Walking a minibinder across a DUF2795 domain, one edit at a time

Target, a DUF2795 domain-containing protein from Brevibacterium (possibly one domain of it): MDPVTRLELVRAISSAFGSTSVSSTQLIEAARTAHARKEVLETLSQVDPDASFRTVRDLWTVFPEMPVDV
Starting minibinder, 82 residues: PSAEEILADVERLLAEMKNMSEEEVKARQREIRAKAFEFRPEDPELGERLYWLMELAIKDGGGEPAAATLRSVIRHLRKALQ

Backbone model:
């Protein structure tokens, strides 16, 4: 079982980002639509449901230990 | 573009980026991403990974997150070239 990586996460959710902030719920929905594995969905579920993000980079403050890739 | 050319570009960017603005770094990253896209017919699996790693690096901007991503790009290219 491989850890969730920043590469895997970005591939699952990058489409959710645009001109406005995105919520953690929107990120989960984007990952589900991208058919991300359950570990990705579980990782995103750890985020405060009231949190919002302007850019992908903001996620690394939530997941500072997440590796880039394997 | 060749794997050697892309490797040289990424190594040069990594060495120079602390002296560059974020906008300059992103511009160089986009150039390298374009080369990764053009490289995909040579090695589709490696090319796809390089393309998405460069996309991640662009979204990281400058600084340590982007540098860490670029080191991963270098690692994959060096492995492919051994």
């Amino acid at each position: 079982m491989d850890p969730v990586t920043r590469l895997e996460l970005v591939r699952a959710i990058s489409s959710a980002f645009g001109s406005t902030s995105v919520s953690s719920t929107q990120l989960i929905e984007a990952a589900r639509t991208a058919h991300a594995r359950k570990e990705v969905l579980e990782t995103l579920s750890q985020v405060d449901p009231d949190a919002s993000f302007r850019t992908v980079r903001d996620l690394w403050t939530v997941f500072p230990e997440m590796p880039v890739d394997v | 573009p060749s794997a050697e050319e892309i490797l040289a570009d990424v190594e040069r960017l990594l060495a120079e980026m602390k002296n560059m603005s974020e906008e300059e770094v992103k511009a160089r990253q986009r150039e390298i991403r374009a080369k990764a896209f053009e490289f995909r017919p040579e090695d589709p699996e490696l090319g796809e990974r390089l393309y998405w790693l460069m996309e991640l690096a662009i979204k990281d901007g400058g600084g340590e997150p982007a540098a860490a991503t670029l080191r991963s790009v270098i690692r994959h290219l060096r492995k492919a070239l051994q």

The binder sits against two parts of the target. One is a helical surface made of R6, L7, V10, R11, S14, V56, R57 and W60, which mixes greasy side chains with several arginines. The other is a short loop, V68, D69 and V70, whose D69 carries a negative charge.

In the starting design, helix 3 of the binder covers most of the helical surface. L53 packs against L7; L56 reaches R6, V10 and W60; K59 lies on V56; and W52 rests on R11. D60 hydrogen-bonds to W60, and its backbone bonds to R57. Charge pairs surround this core: binder E22 with R57, E48 with R11, and R49 with D69. Helix 4 handles the loop, with T69 against V68, while S72, R75 and H76 all engage D69. R75 also bonds to the backbone of V70.

Every structure and every verdict below is computed; nothing here has been tested in the laboratory. Each round makes an edit to the parent sequence, meaning the best design so far, and an edit is kept only if the prediction improves.

The first round makes the edit L56→N, in the middle of helix 3. It comes out far behind in the prediction, so the parent sequence is unchanged. L56 packs on R6, V10 and W60 of the target. With asparagine there, the model finds no placement it trusts, so there are no new contacts to read. A likely reason is polarity: asparagine is a poor replacement for leucine against greasy neighbors such as V10.

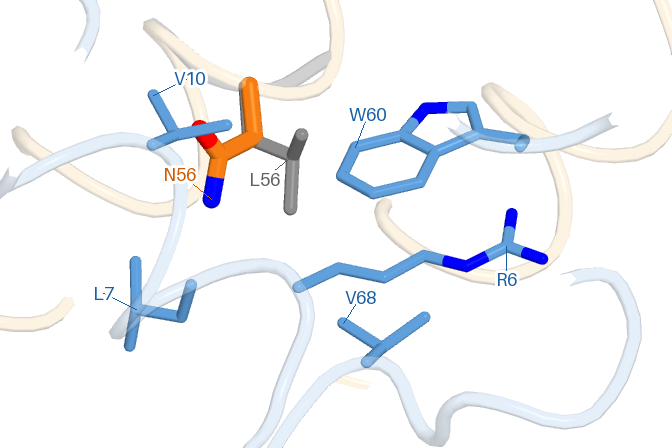
L56→N laid onto the earlier design's pose, with the old side chain in gray, the new one in orange, and target residues R6, L7, V10, W60 and V68 in blue. The close-ups each come from a single predicted structure, whose polar contacts are dashed; only those that persist from model to model count as bonds in the text.

This round's edit is S72→K, on helix 4 facing the loop. It is strongly disfavored by the calculation, and S72 stays. The serine hydrogen-bonds to the target's D69. A lysine might be expected to suit that negative charge, yet the variant yields no reliable pose. Size may be the trouble, since lysine is much longer than serine.

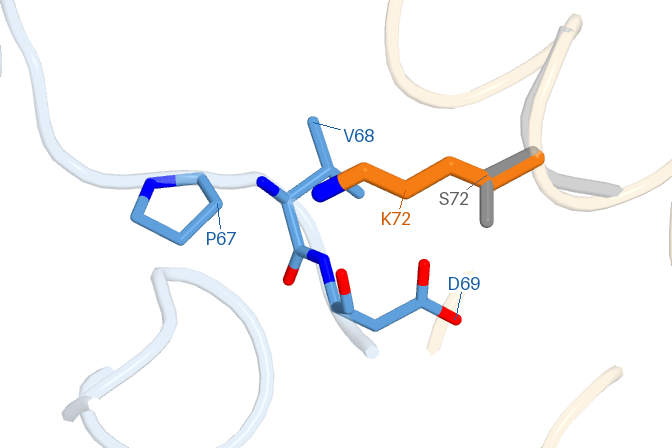
S72→K laid onto the earlier design's pose, near target residues P67, V68 and D69.

The same position now takes the edit S72→R. The predicted effect is negative, and large; the parent sequence carries on as before. Again the hydrogen bond from S72 to D69 is the contact at stake, and again the modelled complex cannot be placed with confidence. Arginine shares lysine's positive charge and its bulk, so the same inference holds: there may be little room here for a long side chain.

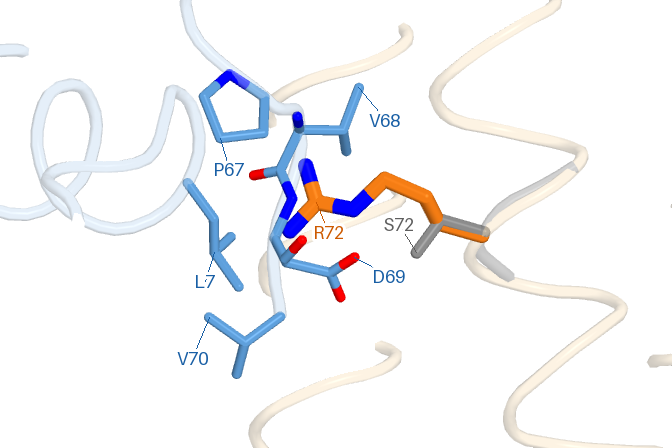
S72→R laid onto the earlier design's pose, with target residues L7, P67, V68, D69 and V70.

Back on helix 3, the edit is L56→G. It is computed to be highly unfavorable, and the leucine remains. Glycine has no side chain to offer R6, V10 and W60, the residues L56 covers, and the prediction loses its grip on the binding pose. The simplest inference is missing greasy bulk, although glycine also tends to loosen helices.

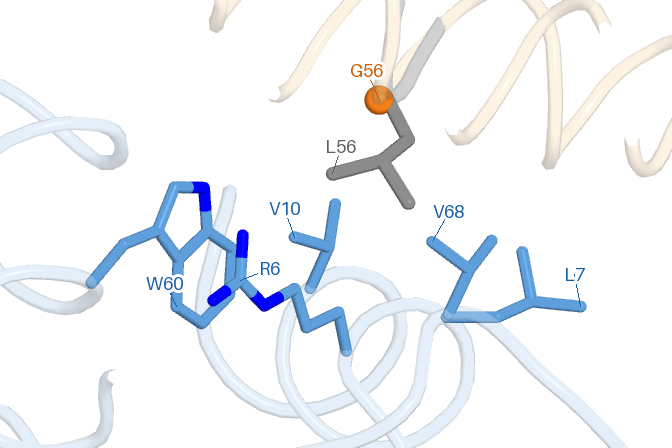
L56→G laid onto the earlier design's pose, with target residues R6, L7, V10, W60 and V68.

One turn further along helix 3, the edit is K59→L. It comes out ahead in the prediction and is carried forward, so the parent sequence now has L59. The listed contact is the same before and after: both side chains pack on the target's V56. What changes is the character of that contact. Leucine is greasy throughout, while lysine ends in a charge, which probably makes leucine the better partner for a valine.

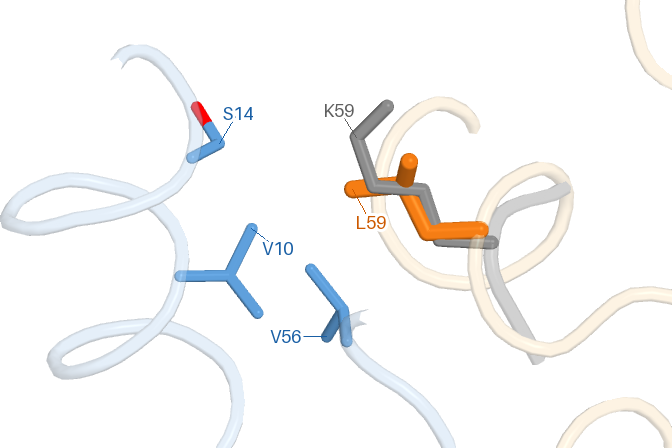
K59→L beside target residues V10, S14 and V56.

The neighboring residue on helix 3 receives the edit D60→E. This is favored by the calculation, and E60 joins L59 in the parent sequence. The hydrogen bond to W60 and the backbone bond to R57 both persist, and the glutamate also packs on W60. Elsewhere, L59 now touches S14 and P65 touches R57. Glutamate keeps the acidic group of aspartate on a slightly longer chain, which may be what allows the extra contact with the tryptophan.

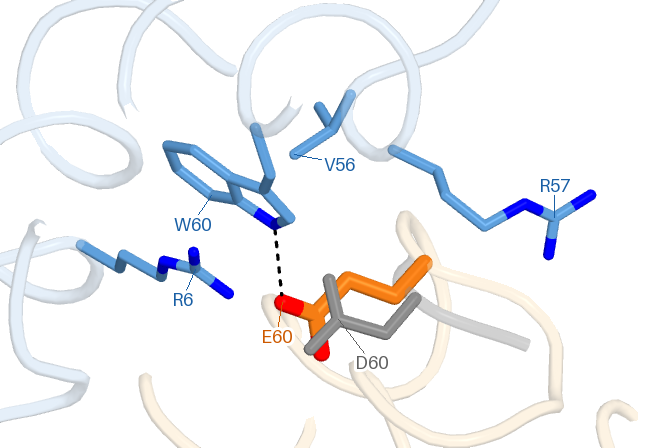
D60→E beside target residues R6, V56, R57 and W60.

On helix 4, the edit is H76→K. The prediction hardly moves, so the edit is not kept. H76 hydrogen-bonds to D69. K76 forms a salt bridge with D69, packs on it, and bonds to the backbone of V70. In exchange, S72 loses its hydrogen bond to D69, R75 loses its salt bridge there, and L59 lets go of S14. The new lysine seems to replace its neighbors' contacts with D69 more than add to them, which would fit a level result.

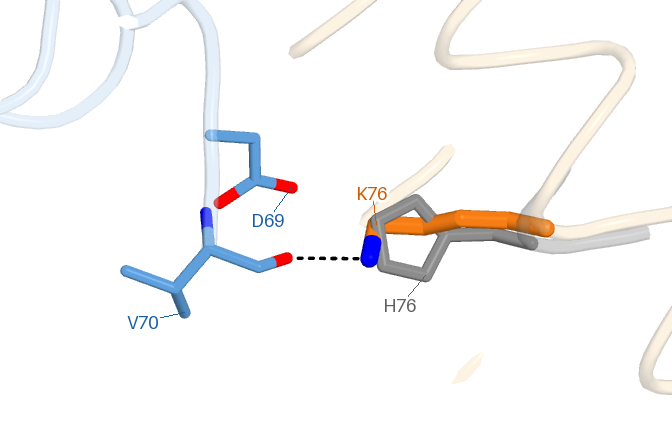
H76→K beside target residues D69 and V70.

Position 59 comes up again with the edit L59→N. It is computed to be unfavorable, by a clear margin, and L59 is retained. The leucine packs on S14 and V56; the asparagine still meets V56 but no longer S14. Asparagine is shorter and polar, so it probably gives the valine a weaker greasy contact.

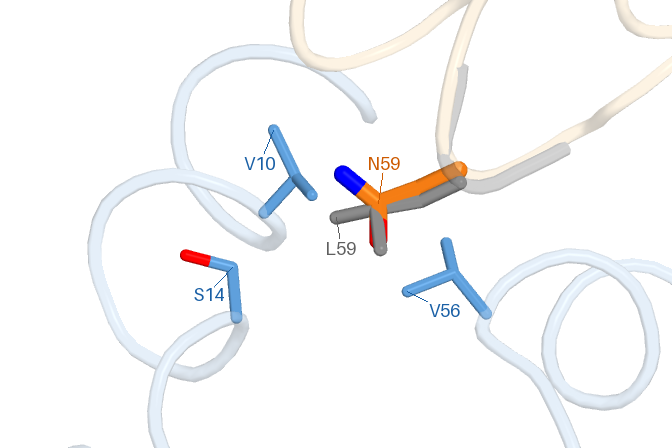
L59→N beside target residues V10, S14 and V56.

The edit here is E60→R, which swaps a negative side chain for a positive one. It falls far behind in the prediction, and E60 stays. The glutamate hydrogen-bonds to W60 and packs on it, while its backbone bonds to R57. No dependable pose emerges for the arginine variant. Placing a positive charge close to the target's R57 is a plausible cause.

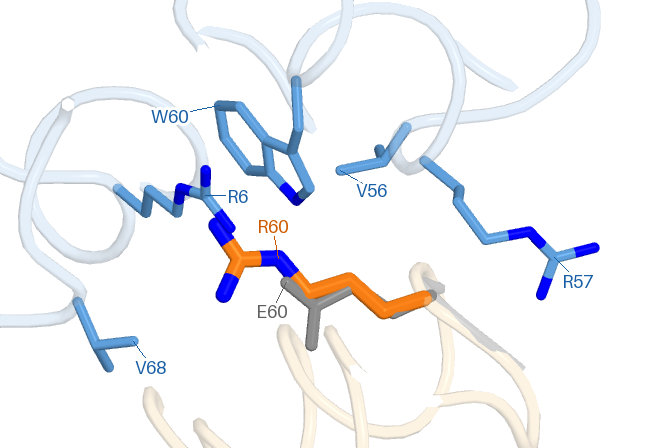
E60→R laid onto the earlier design's pose, with target residues R6, V56, R57, W60 and V68.

The edit E60→L tests a greasy side chain at the same place. The calculation disfavors it heavily, leaving the parent sequence alone. Leucine is similar in size to glutamate and could in principle pack on W60, but it cannot make the side-chain hydrogen bond, and the model gives no settled arrangement. Losing that polar group is the likeliest explanation.

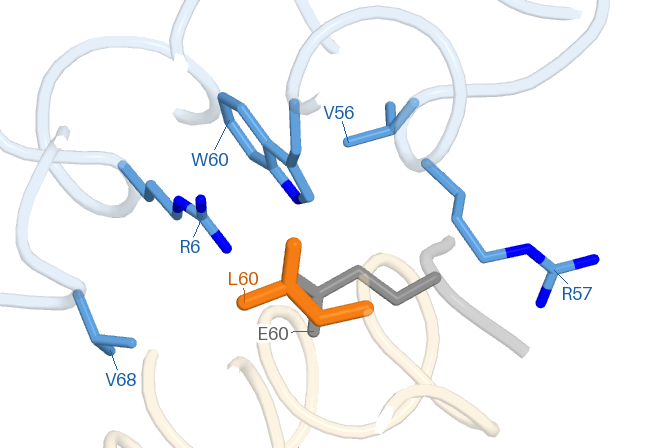
E60→L laid onto the earlier design's pose, with target residues R6, V56, R57, W60 and V68.

On helix 2, the edit is E22→R. The outcome is essentially level, and E22 is kept. E22 forms a salt bridge with the target's R57; R22 instead places a like charge close to it. On charge alone this should cost something, so the contacts do not explain the result. It may be that this salt bridge contributes little to the prediction.

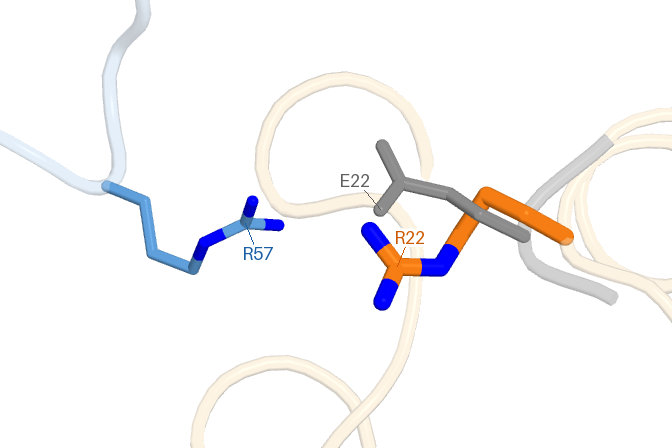
E22→R beside target residue R57.

The edit T69→F puts a large aromatic ring on helix 4. It comes out far behind in the prediction, and T69 remains. The threonine packs on V68, and the phenylalanine packs on both V68 and R6. Other contacts shift too: E45 pairs with R11, R49 reaches L7 and W52 reaches V10, while E22 loses R57, L56 loses R6 and L59 loses S14. Gains and losses look fairly even, so the list alone does not account for so large a drop. The ring's bulk, pushing the binder into a different fit, is one possibility.

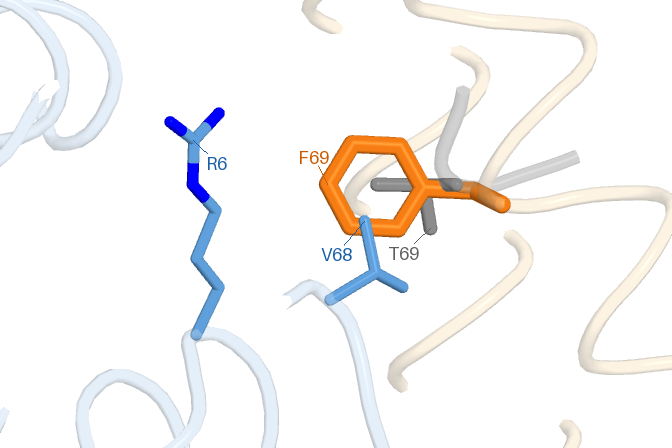
T69→F beside target residues R6 and V68.

At position 56 the edit is now L56→V. It makes no real difference to the prediction, and the leucine is kept. In the current parent, L56 packs on R6 and V10; V56 of the binder packs on L7 and V10. Valine is smaller but equally greasy, which probably explains why it holds its own where asparagine and glycine do not.

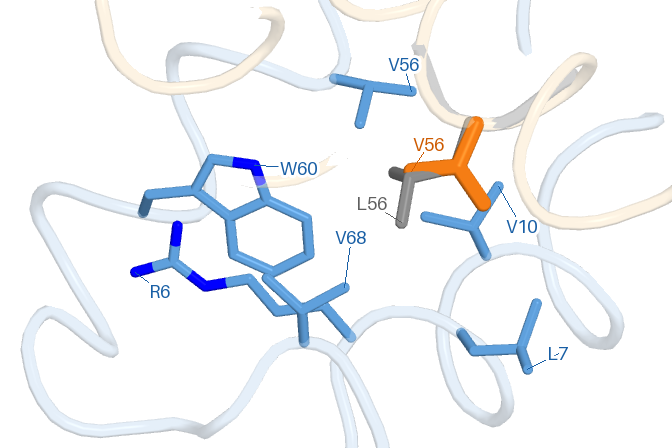
L56→V beside target residues R6, L7, V10, V56, W60 and V68.

The edit E60→A trims the glutamate to a single methyl group. The predicted effect is strongly negative, and E60 stays in place. Alanine can still offer its backbone to R57, but it has nothing to bond or pack on W60 as the glutamate does. No convincing pose results. Together with the arginine and leucine variants, this suggests that the acidic side chain itself matters.

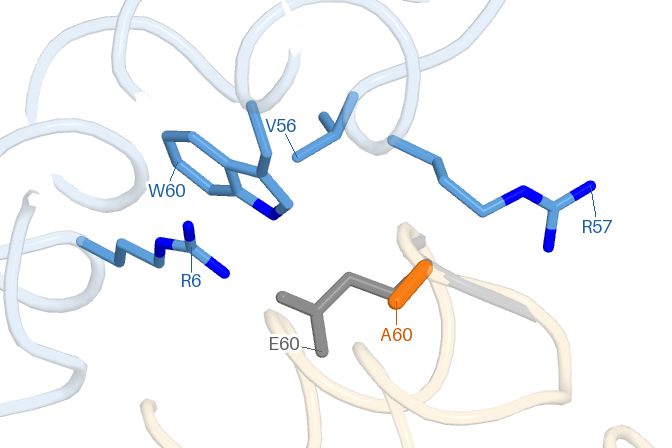
E60→A laid onto the earlier design's pose, with target residues R6, V56, R57 and W60.

Position 56 takes one more kind of side chain in the edit L56→Y. It is far less favorable in the calculation, and L56 is retained. The leucine's contacts with R6 and V10 have no trustworthy counterpart, because the tyrosine variant cannot be positioned with confidence. Tyrosine is bulkier than leucine and carries a polar hydroxyl, so it may simply be too large for the space.

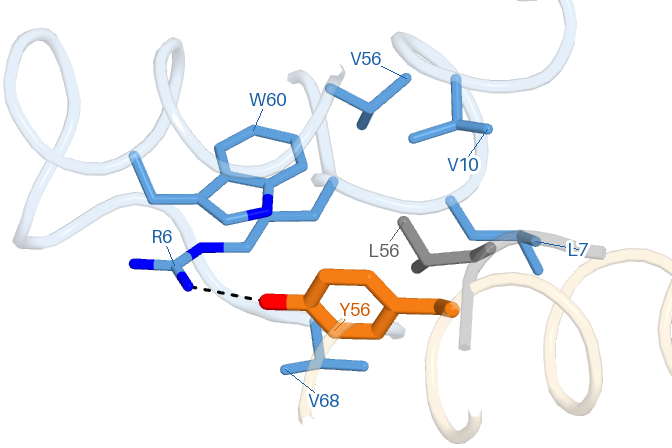
L56→Y beside target residues R6, L7, V10, V56, W60 and V68.

Near the start of the contact stretch on helix 3, the edit is W52→K. It is favored by the calculation, and K52 enters the parent sequence. This is surprising at first, since both side chains pack on R11 and the lysine brings a like charge close to it. The surroundings rearrange, however. E55 forms a salt bridge with R11, L53 adds D69 and L56 adds L7, while E48 gives up its salt bridge with R11 and L59 gives up S14. Perhaps the smaller footprint of lysine allows this resettling, but the contacts cannot show which change matters most.

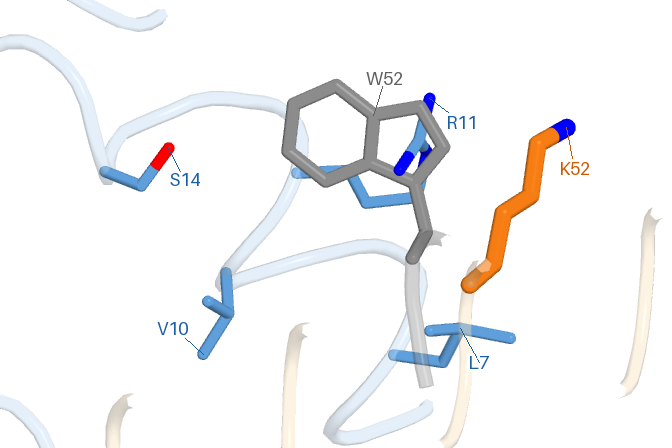
W52→K beside target residues L7, V10, R11 and S14.

That last parent sequence is the overall best. It carries W52→K, K59→L and D60→E, and is predicted to be far better than the starting design.

Final design: PSAEEILADVERLLAEMKNMSEEEVKARQREIRAKAFEFRPEDPELGERLYKLMELAILEGGGEPAAATLRSVIRHLRKALQ

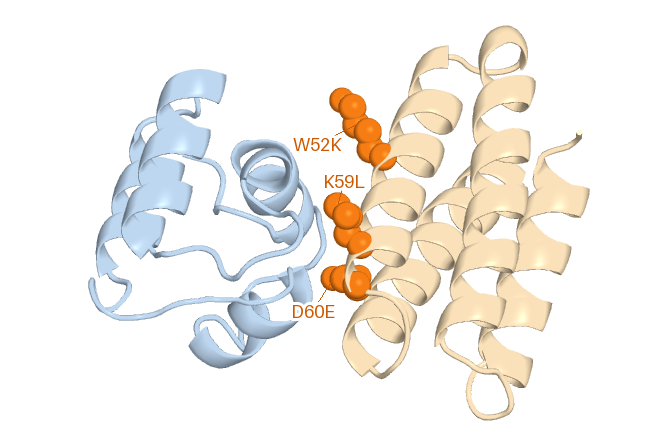
The whole final complex, with the target in pale blue, the binder in pale orange, and the side chains that differ from the start as orange spheres.

What does this target want from a binder? The predictions favor a greasy strip along helix 3. Position 56, over R6, L7 and V10, does well with a medium-sized aliphatic side chain: leucine and valine are level, while asparagine, glycine and tyrosine all fail badly. Position 59, over V56, prefers leucine to lysine or asparagine. L53, against L7 and D69, is never varied, so its importance is only suggested by its contacts.

Beside that strip, position 60 calls for an acid. Glutamate is predicted to beat aspartate, and arginine, leucine and alanine are all much worse. The shared feature of the two that work is an acidic side chain that bonds to W60.

The loop needs compact residues at two places on helix 4. Serine at 72 is strongly preferred to lysine or arginine, even with D69 nearby, and threonine at 69 to phenylalanine. Positive charge for D69 comes instead from R49 and R75, neither of which is varied, and position 76 accepts histidine or lysine equally.

Charge near the arginines is harder to judge. Swapping E22 for arginine changes little, despite R57, and K52 is favored beside R11, though its benefit arrives together with a new E55 salt bridge and other shifts. Matching charges is a sensible starting point here, but not a reliable guide alone. The clearer cautions are to avoid polar, missing or oversized side chains at 56, to avoid losing the acid at 60, and to avoid bulk at 69 and 72.